# Reading an antibody interface with PTS cellobiose transporter subunit IIA

The target sequence, from PTS cellobiose transporter subunit IIA: MNYQDKILKVIIHAGNAKSHIYEALHCAKKGDFKKCDEYMESANEEILEAQKIQTSLINKDAEGKNVEISMLLIHSQDHLMTCLSERNLVKEIIDLRKELKLNK

The starting antibody Fv: VH: EVQLVQSGAEVKKPGASVKVSCKASGYNLLDYIMHWVRQAPGQGLEWIGYILLKLDMTTYRRKFQGRVTMTADTSTSTVYMELSSLRSEDTAVYYCARDDLASLSGALDYWGQGTLVTVSS VL: DVQVTQSPSSLSASVGDRVTITCRSSQSFQDSDGDNYLSWYLHKPGKAPQLLIYEVSKRASGVPDRFSGSGSGTDFTLTISSLQPEDFATYYCQQAYKSRITFGQGTKVEIK

Predicted complex (target, then binder):
Amino acid sequence: MNYQDKILKVIIHAGNAKSHIYEALHCAKKGDFKKCDEYMESANEEILEAQKIQTSLINKDAEGKNVEISMLLIHSQDHLMTCLSERNLVKEIIDLRKELKLNK
Amino acid sequence: EVQLVQSGAEVKKPGASVKVSCKASGYNLLDYIMHWVRQAPGQGLEWIGYILLKLDMTTYRRKFQGRVTMTADTSTSTVYMELSSLRSEDTAVYYCARDDLASLSGALDYWGQGTLVTVSS
Amino acid sequence: DVQVTQSPSSLSASVGDRVTITCRSSQSFQDSDGDNYLSWYLHKPGKAPQLLIYEVSKRASGVPDRFSGSGSGTDFTLTISSLQPEDFATYYCQQAYKSRITFGQGTKVEIK
Repeated sequence: MNYQDKILKVIIHAGNAKSHIYEALHCAKKGDFKKCDEYMESANEEILEAQKIQTSLINKDAEGKNVEISMLLIHSQDHLMTCLSERNLVKEIIDLRKELKLNK
Repeated sequence: EVQLVQSGAEVKKPGASVKVSCKASGYNLLDYIMHWVRQAPGQGLEWIGYILLKLDMTTYRRKFQGRVTMTADTSTSTVYMELSSLRSEDTAVYYCARDDLASLSGALDYWGQGTLVTVSS
Repeated sequence: DVQVTQSPSSLSASVGDRVTITCRSSQSFQDSDGDNYLSWYLHKPGKAPQLLIYEVSKRASGVPDRFSGSGSGTDFTLTISSLQPEDFATYYCQQAYKSRITFGQGTKVEIK
């Protein structure tokens, strides 16, 4: 897989993860916590694929194999980082909704 | 030196819970995934799940979903696996084992010594 | 879930023999980089498992040259070129996909 393909795959995996995260939130709002958890699991899998590709790029730079910094690379990191931030916040919202359901 | 030191053997009754600890030393816990694997008497190795602290992720094999919880205490570099609603078939040696987040290869290079959990009436 | 099956379940061999163990997965698995994450372990009673081979063919640190791994697609092989007394043990293959792990059922290598 070439360098540009890796960068684009990070963007794709981060986008897929974000889509799953908001589907999970939608399910949690309806009280369907089983489907909510399934979507969050799918999001985690996409994030791990993106993380694996990012780690591959970082390891090559640390080995002295220069990785060109480009605006596309920077953009892919923004997608992954915002996805992780949104996941963490949505997870807290889901936990809150679960707690509220138990107290009914 | 990398070490994974687990808590001691436990004897439990059916329906109880057990919480096994795994204290890591010699490396940064955030750089690795911690997996849990068990072996029942006369059986092969069985993966239970993992905890990845860096991304606040846990994943469990479907068979254990709803009965297992993995947590960590970063201040003591200790990972925990709790298995509830114990049955006699849960009698096994439980291992923690690490997987390098940098490679994500699933290769378990260091293992704890194992913790025997016996479930009997 | 990907299933992995080892063959044989057990074998008897003498010191110096070449031993071959196979591992077959229910479907081809590769990560987005095209890498295969299949590992082999040695396990003796009373001890923790020991990593022998990772990423199909890479030897773990301190593992003797007599151990080698090969394969692609769904078929993978562990070879012990000249069996030593300390090699009588149970061997497990292990695949990983998205950090989920599946072990083969094990192959017990016994002294003939």

The site is mostly helical. It centres on target residues Glu41 to Lys52, where acidic side chains flank hydrophobic Ile47 and Leu48. CDR-H2 covers that hydrophobic pair and reaches Gln51, Leu84 and Arg87, while CDR-H3 rests on Lys52. CDR-L3 brings positive charges to Glu41 and Glu45, and CDR-L1 meets Met1, Lys9 and Lys52.

Antibody residues are marked VH or VL and numbered sequentially along each chain; unmarked residues are the target's. All structures and binding outcomes here are predictions from modelling, not measurements. Each variant is compared with the parent sequence, the best so far, and replaces it only if predicted affinity is higher.

## 1. Swaps in CDR-H2 and CDR-L1

VH Asp56Ser with VL Tyr37Trp leaves predicted affinity about the same. Serine gives up the aspartate's salt bridge to Lys91 and backbone hydrogen bond to Arg87. Tyrosine only grazes Lys52, and tryptophan finds no steady partner. A new backbone hydrogen bond from VH Ser103 to Lys52 may offset the losses.

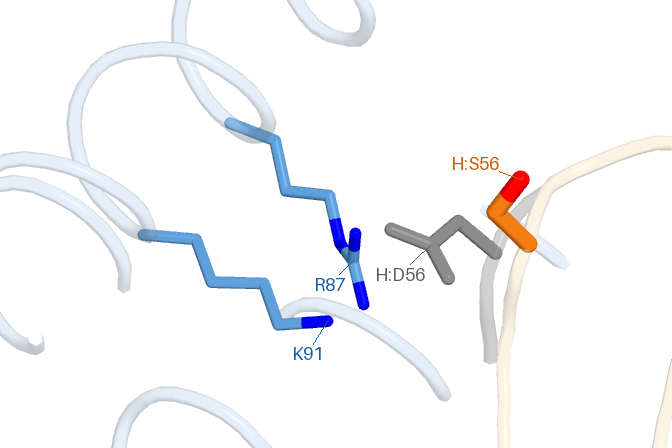
VH Asp56Ser beside Arg87 and Lys91, with the old side chain gray, the new one orange and target residues blue. These views use one predicted model apiece and draw its polar contacts as dashes; the text follows the consensus of the predictions, so the two can differ.

## 2. Swaps in CDR-H3, CDR-L1 and CDR-L3

With VH Ala102Asn, VL Ser32Val and VL Arg100Tyr, predicted affinity is lower. Asparagine settles against Thr55 and Asn59, and valine trades a backbone hydrogen bond to Lys9 for contact with Ile53. Tyrosine hydrogen-bonds to Glu41 and Glu45 but cannot keep arginine's salt bridges, a plausible cost on this acidic patch.

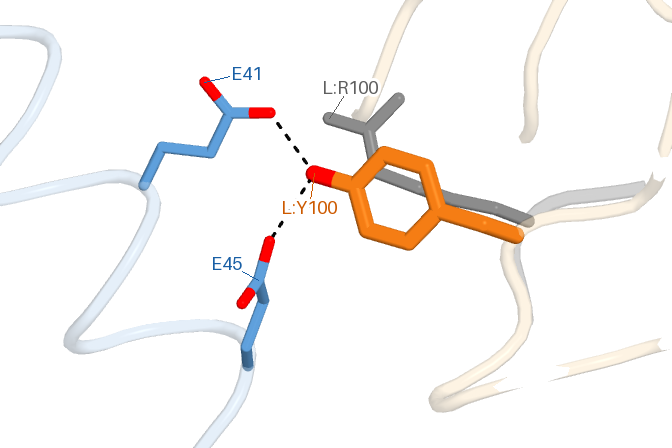
VL Arg100Tyr beside Glu41 and Glu45.

## 3. Swaps in CDR-H3 and CDR-L3

VH Leu104Tyr and VL Ser99Gly give higher predicted affinity, and both carry forward. Where leucine simply rests on Lys52, tyrosine also covers Ile53 and Ser56 and hydrogen-bonds to the backbone of Lys52 and Ile53. Glycine, like serine, only brushes Leu48, so any benefit from it may lie in loop shape.

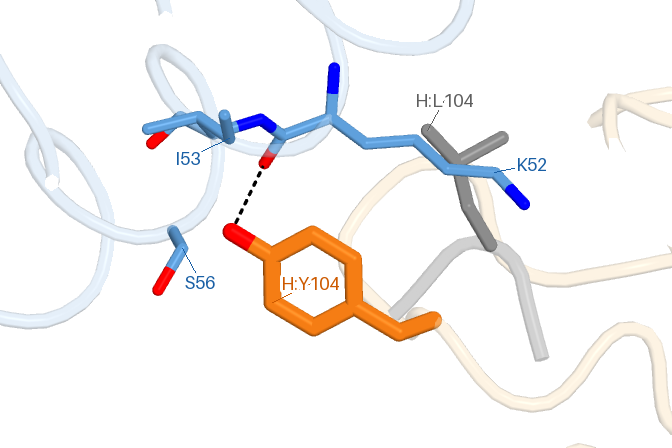
VH Leu104Tyr near Lys52, Ile53 and Ser56, with the old binder overlaid on the new pose.

## 4. Swaps in CDR-H3 and CDR-L1

Combining VH Tyr104Gln with VL Asp31Asn raises predicted affinity, making this the parent sequence. Glutamine keeps only tyrosine's Lys52 contacts. Asparagine lightly touches Glu49, where aspartate had no steady contact, and neighbouring VL Ser32 gains a backbone hydrogen bond to Glu49 and packing against Ile53. Removing a negative charge may let the loop approach that glutamate.

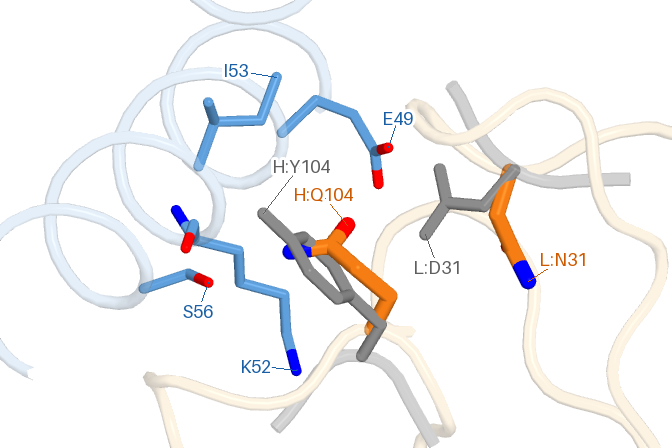
VH Tyr104Gln and VL Asp31Asn with Glu49, Lys52, Ile53 and Ser56.

## 5. Swaps in CDR-H3 and CDR-L3

For VH Gln104Leu plus VL Gly99Ser, predicted affinity is much lower. Leucine lies against Leu48 and Lys52 without glutamine's hydrogen bond, and serine adds no real contact. VH Asp99 loses its salt bridge to Lys52, VH Tyr50 leaves Leu48 and VH Leu101 leaves Gln51, suggesting a disturbance across the centre of the interface.

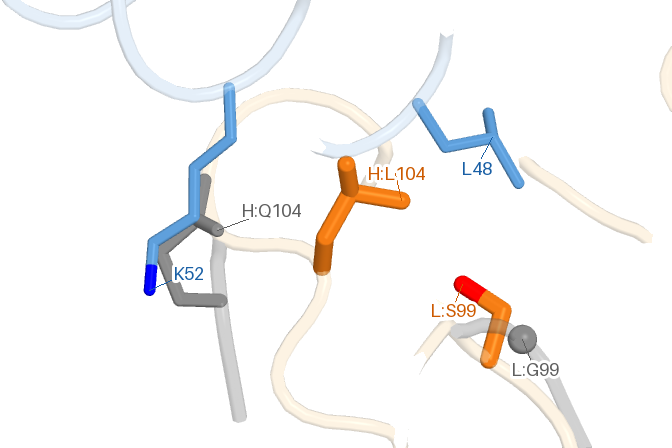
VH Gln104Leu and VL Gly99Ser near Leu48 and Lys52, with the old binder overlaid on the new pose.

## 6. Swaps in CDR-H2 and CDR-L1

VH Leu55Ile and VL Asn31Asp make little difference to predicted affinity. Isoleucine keeps Leu84 but drops leucine's Gln51 and Arg87 contacts. Aspartate has no steady partner, and VL Ser32 loses its hydrogen bonds to Glu49. In possible compensation, VH Met57 gains Ile47 and Leu48, and the VH Thr58 backbone bonds to Asn44.

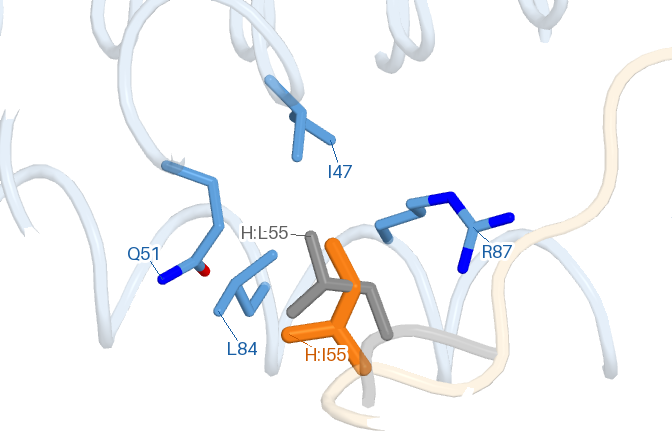
VH Leu55Ile among Ile47, Gln51, Leu84 and Arg87.

## 7. Swaps in CDR-H2 and CDR-L1

When VH Leu52Asp accompanies VL Asn31Asp, predicted affinity is roughly unchanged. The VH aspartate replaces a faint Leu48 contact with a hydrogen bond to Gln51, and VH Met57 and VH Thr58 gain as in variant 6. VL Ser32 again loses its Glu49 bonds, so the two loops' changes may cancel.

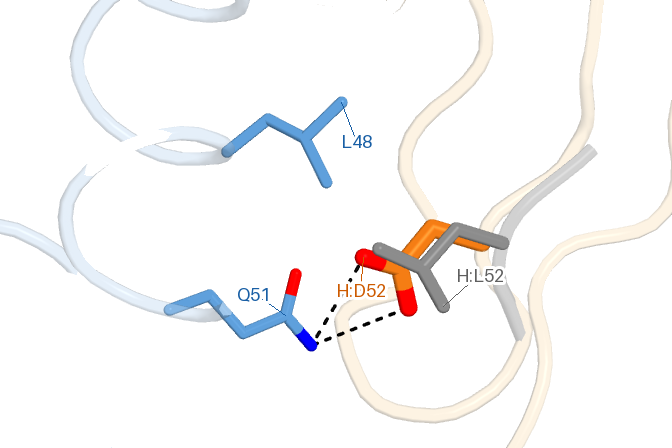
VH Leu52Asp beside Leu48 and Gln51.

## 8. Swaps in CDR-H2, CDR-H3 and CDR-L1

VH Leu55Ile, VH Asp100Glu and VL Asn31Asp together keep predicted affinity about level. CDR-H2 behaves as in variant 6. The longer glutamate loses aspartate's backbone hydrogen bond to Lys52, and VH Asp99 and VH Gln104 lose bonds to that lysine too. The contacts do not explain why this costs so little.

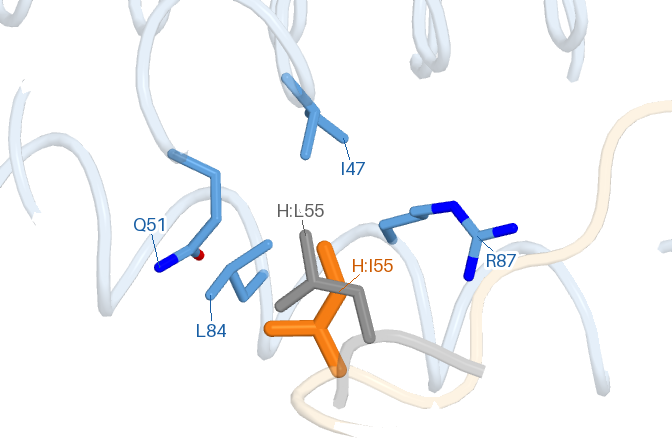
VH Leu55Ile with Ile47, Gln51, Leu84 and Arg87.

## 9. Swaps in CDR-H2 and CDR-H3

Pairing VH Leu52Asp with VH Gln104Leu lowers predicted affinity. Aspartate bonds to Gln51, while leucine contacts Leu48 and Lys52 but cannot replace glutamine's hydrogen bond. Polar links lost elsewhere may contribute: VH Leu55 to Arg87, VH Asp56 to Lys91, and the VL Ser32 backbone to Glu49.

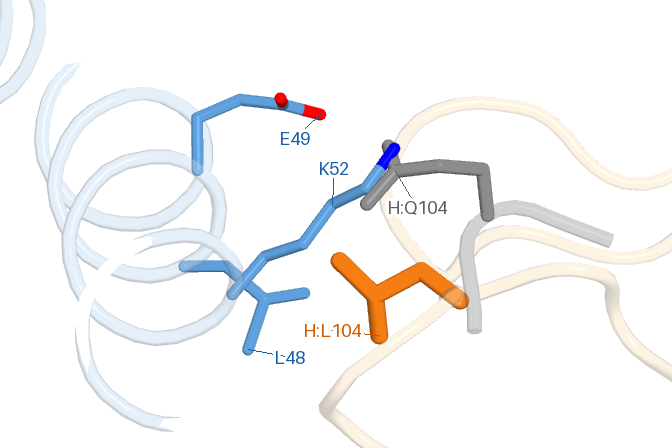
VH Gln104Leu near Leu48, Glu49 and Lys52, with the old binder overlaid on the new pose.

## 10. Swaps in CDR-H2, CDR-H3 and CDR-L1

With VH Leu53Ala, VH Asp100Glu and VL Asn31Asp, predicted affinity hardly moves. Neither residue at VH 53 engages the target steadily, nor does the VL aspartate. Glutamate gives up the backbone bond to Lys52 and merely skims Asn59. Extra VH Met57 packing against Ile47 and Leu48 may compensate.

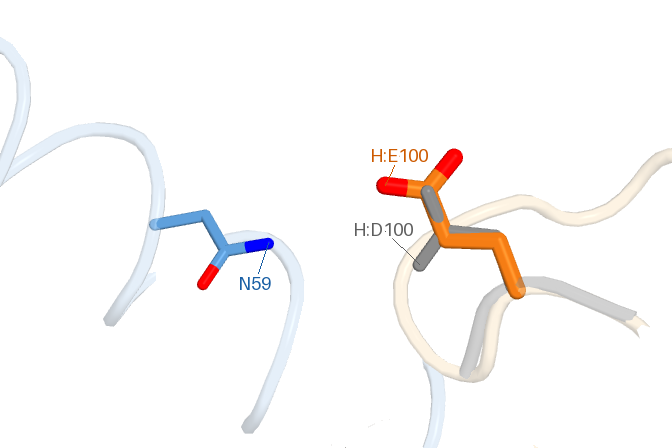
VH Asp100Glu beside Asn59.

## 11. Swaps in CDR-H2 and CDR-H3

VH Met57His and VH Ser103Asn yield far lower predicted affinity. In the parent sequence, methionine lies against Asn44 and Arg87, and the serine backbone bonds to Lys52. The variant cannot be placed reliably, so its contacts are unknown. A rigid, polar histidine might fit poorly where flexible methionine sits, but either swap could be responsible.

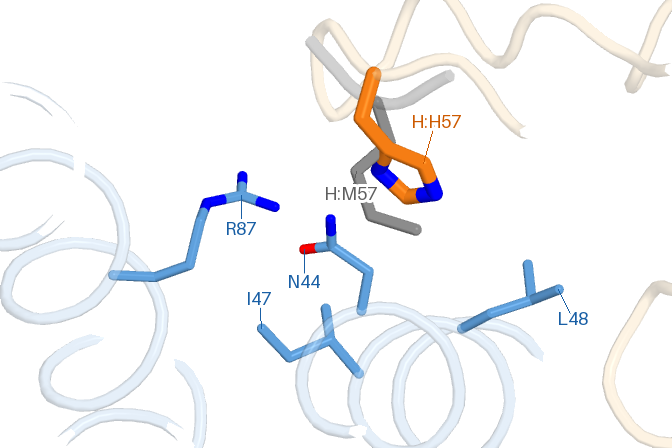
VH Met57His with Asn44, Ile47, Leu48 and Arg87.

## 12. Swaps in CDR-H2, CDR-H3 and CDR-L3

The variant carrying VH Asp56Glu, VH Leu101Ile and VL Gly99Val has lower predicted affinity. Glutamate exchanges the Lys91 salt bridge for a hydrogen bond to Asn88, and isoleucine retains Gln51. Valine presses against Leu48. Its bulk may be why the pose shifts and VH Tyr50 and VH Asp99 lose their holds on Leu48 and Lys52, respectively.

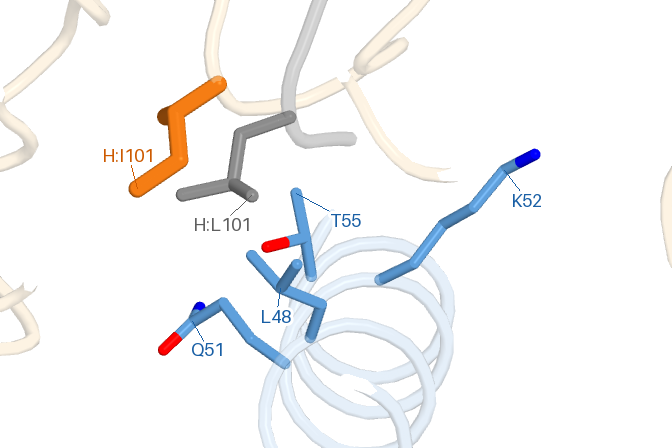
VH Leu101Ile among Leu48, Gln51, Lys52 and Thr55.

## 13. Swaps in CDR-H2 and CDR-H3

With VH Leu52Asp, VH Leu55Ile and VH Gln104Leu, predicted affinity is higher, and all three enter the parent sequence. Aspartate bonds to Gln51, isoleucine keeps Gln51 and Leu84 without the Arg87 backbone bond, and leucine spans Lys52 and Ile53. VH Met57 gains Ile47 and Leu48, and VH Thr58 bonds to Asn44.

Only VH Leu55Ile separates this from variant 9, so isoleucine helps here. Variants 6 and 8 include it without a gain, suggesting its value depends on the surrounding sequence.

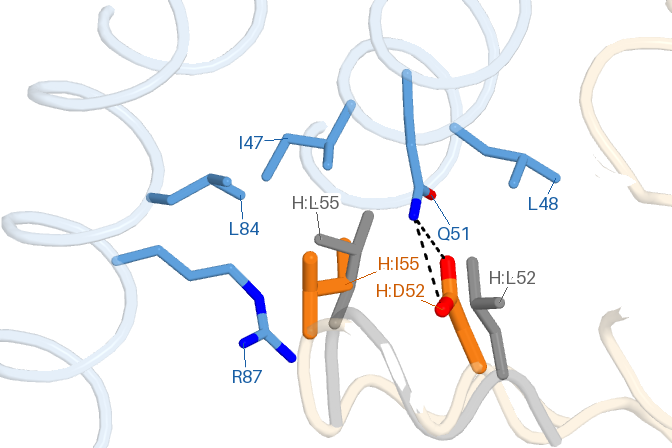
VH Leu55Ile and VH Leu52Asp with Ile47, Leu48, Gln51, Leu84 and Arg87.

## 14. Swaps in CDR-H2 and CDR-L3

VH Thr58Ser and VL Gly99Ala send predicted affinity sharply lower. Serine loses threonine's backbone bond to Asn44, while alanine, like glycine, scarcely meets Leu48. VH Ile33 leaves Leu48, VH Ile55 leaves Gln51, and the VH Asp99 salt bridge to Lys52 breaks. Removing one methyl group and adding another seems enough to unsettle several loops.

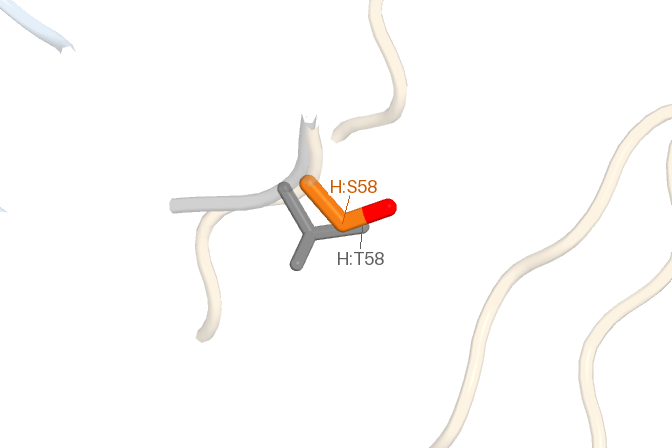
VH Thr58Ser, with no target residue close enough to draw.

## 15. Swaps in CDR-H2, CDR-H3 and CDR-L3

After VH Ile55Asn, VH Gly106Gln and VL Gly99Met, predicted affinity is much lower. Polar asparagine loses isoleucine's close fit to Gln51 and Leu84, and VH Asp52 loses its Gln51 bond. Glutamine stays at the fringe of Lys52. Methionine reaches Glu45, Leu48, Glu49 and Lys52, but that added contact may amount to crowding.

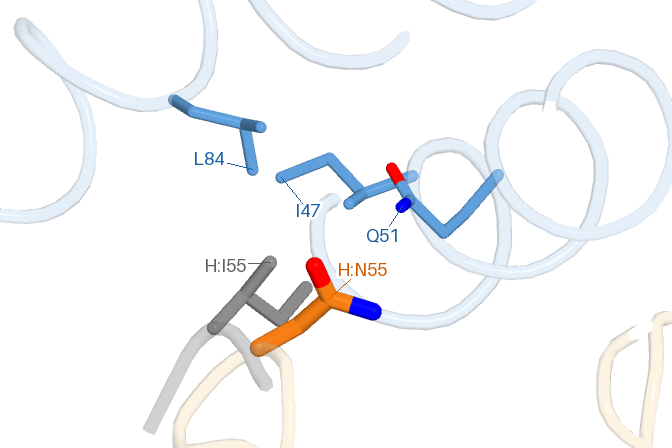
VH Ile55Asn beside Ile47, Gln51 and Leu84.

## 16. Swaps in CDR-H2, CDR-H3 and CDR-L1

VH Ile55Arg, VH Leu101Trp and VL Ser32Met lower predicted affinity steeply. Arginine bonds to Gln51 and, through its backbone, Arg87, but leaves Leu84. Tryptophan adds Leu48 contact. Methionine keeps only Lys9, forfeiting serine's hydrogen bonds to His13 and Glu49. VH Asp52 and VH Thr58 also lose their bonds, so the extra bulk probably disrupts a close polar fit.

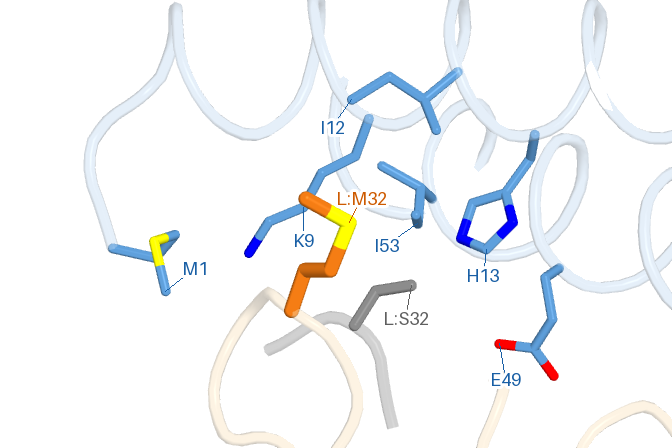
VL Ser32Met among Met1, Lys9, Ile12, His13, Glu49 and Ile53.

## 17. Swaps in CDR-H3

VH Leu101Asp with VH Gly106Gln gives lower predicted affinity. Aspartate keeps leucine's Gln51 contact and adds hydrogen bonds to Gln51 and Thr55, while glutamine, like glycine, only grazes Lys52. The contacts do not explain the drop, though burying a charge or losing glycine's flexibility might.

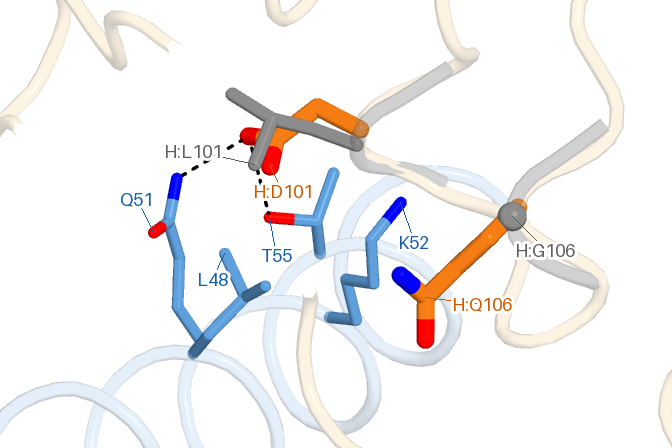
VH Leu101Asp and VH Gly106Gln with Leu48, Gln51, Lys52 and Thr55.

## What this target wants

Variant 13 is the best overall, with far higher predicted affinity than the start: VH: EVQLVQSGAEVKKPGASVKVSCKASGYNLLDYIMHWVRQAPGQGLEWIGYIDLKIDMTTYRRKFQGRVTMTADTSTSTVYMELSSLRSEDTAVYYCARDDLASLSGALDYWGQGTLVTVSS VL: DVQVTQSPSSLSASVGDRVTITCRSSQSFQNSDGDNYLSWYLHKPGKAPQLLIYEVSKRASGVPDRFSGSGSGTDFTLTISSLQPEDFATYYCQQAYKGRITFGQGTKVEIK

It carries VH Leu52Asp, VH Leu55Ile, VL Asp31Asn and VL Ser99Gly, with VH 104 back at leucine. Its interface is modelled with confidence.

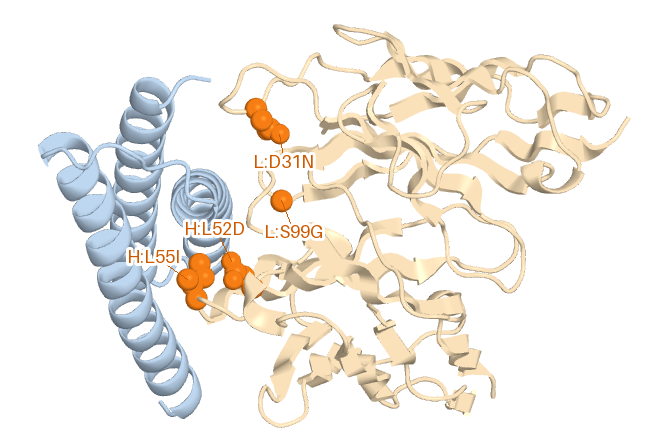
The final complex, with the target pale blue, the binder pale orange and side chains that differ from the start as orange spheres.

The predictions favor hydrophobic cover at the centre: VH Ile33, VH Tyr50 and VH Met57 over Leu48, with VH Ile55 on Leu84. Beside these, VH Asp52 hydrogen-bonds to Gln51, VH Leu101 rests against it, and VH Thr58 and VH Thr59 bond to Asn44. Lys52 takes a salt bridge from VH Asp99, backbone bonds from CDR-H3 and packing from VH Leu104, a position where tyrosine and glutamine also serve.

Along the acidic stretch, they favor positive charges at VH Arg62, VL Lys98 and VL Arg100. Near Glu49, the preference is for neutral VL Asn31 and small, hydrogen-bonding VL Ser32.

They also favor glycine at VL 99: every variant replacing it has lower predicted affinity, although none changes it alone. With the same caution, they argue against polar or charged residues at VH 55, histidine at VH 57 and glutamine at VH 106. Bulk that adds local contacts while displacing the neighbouring loops is best avoided.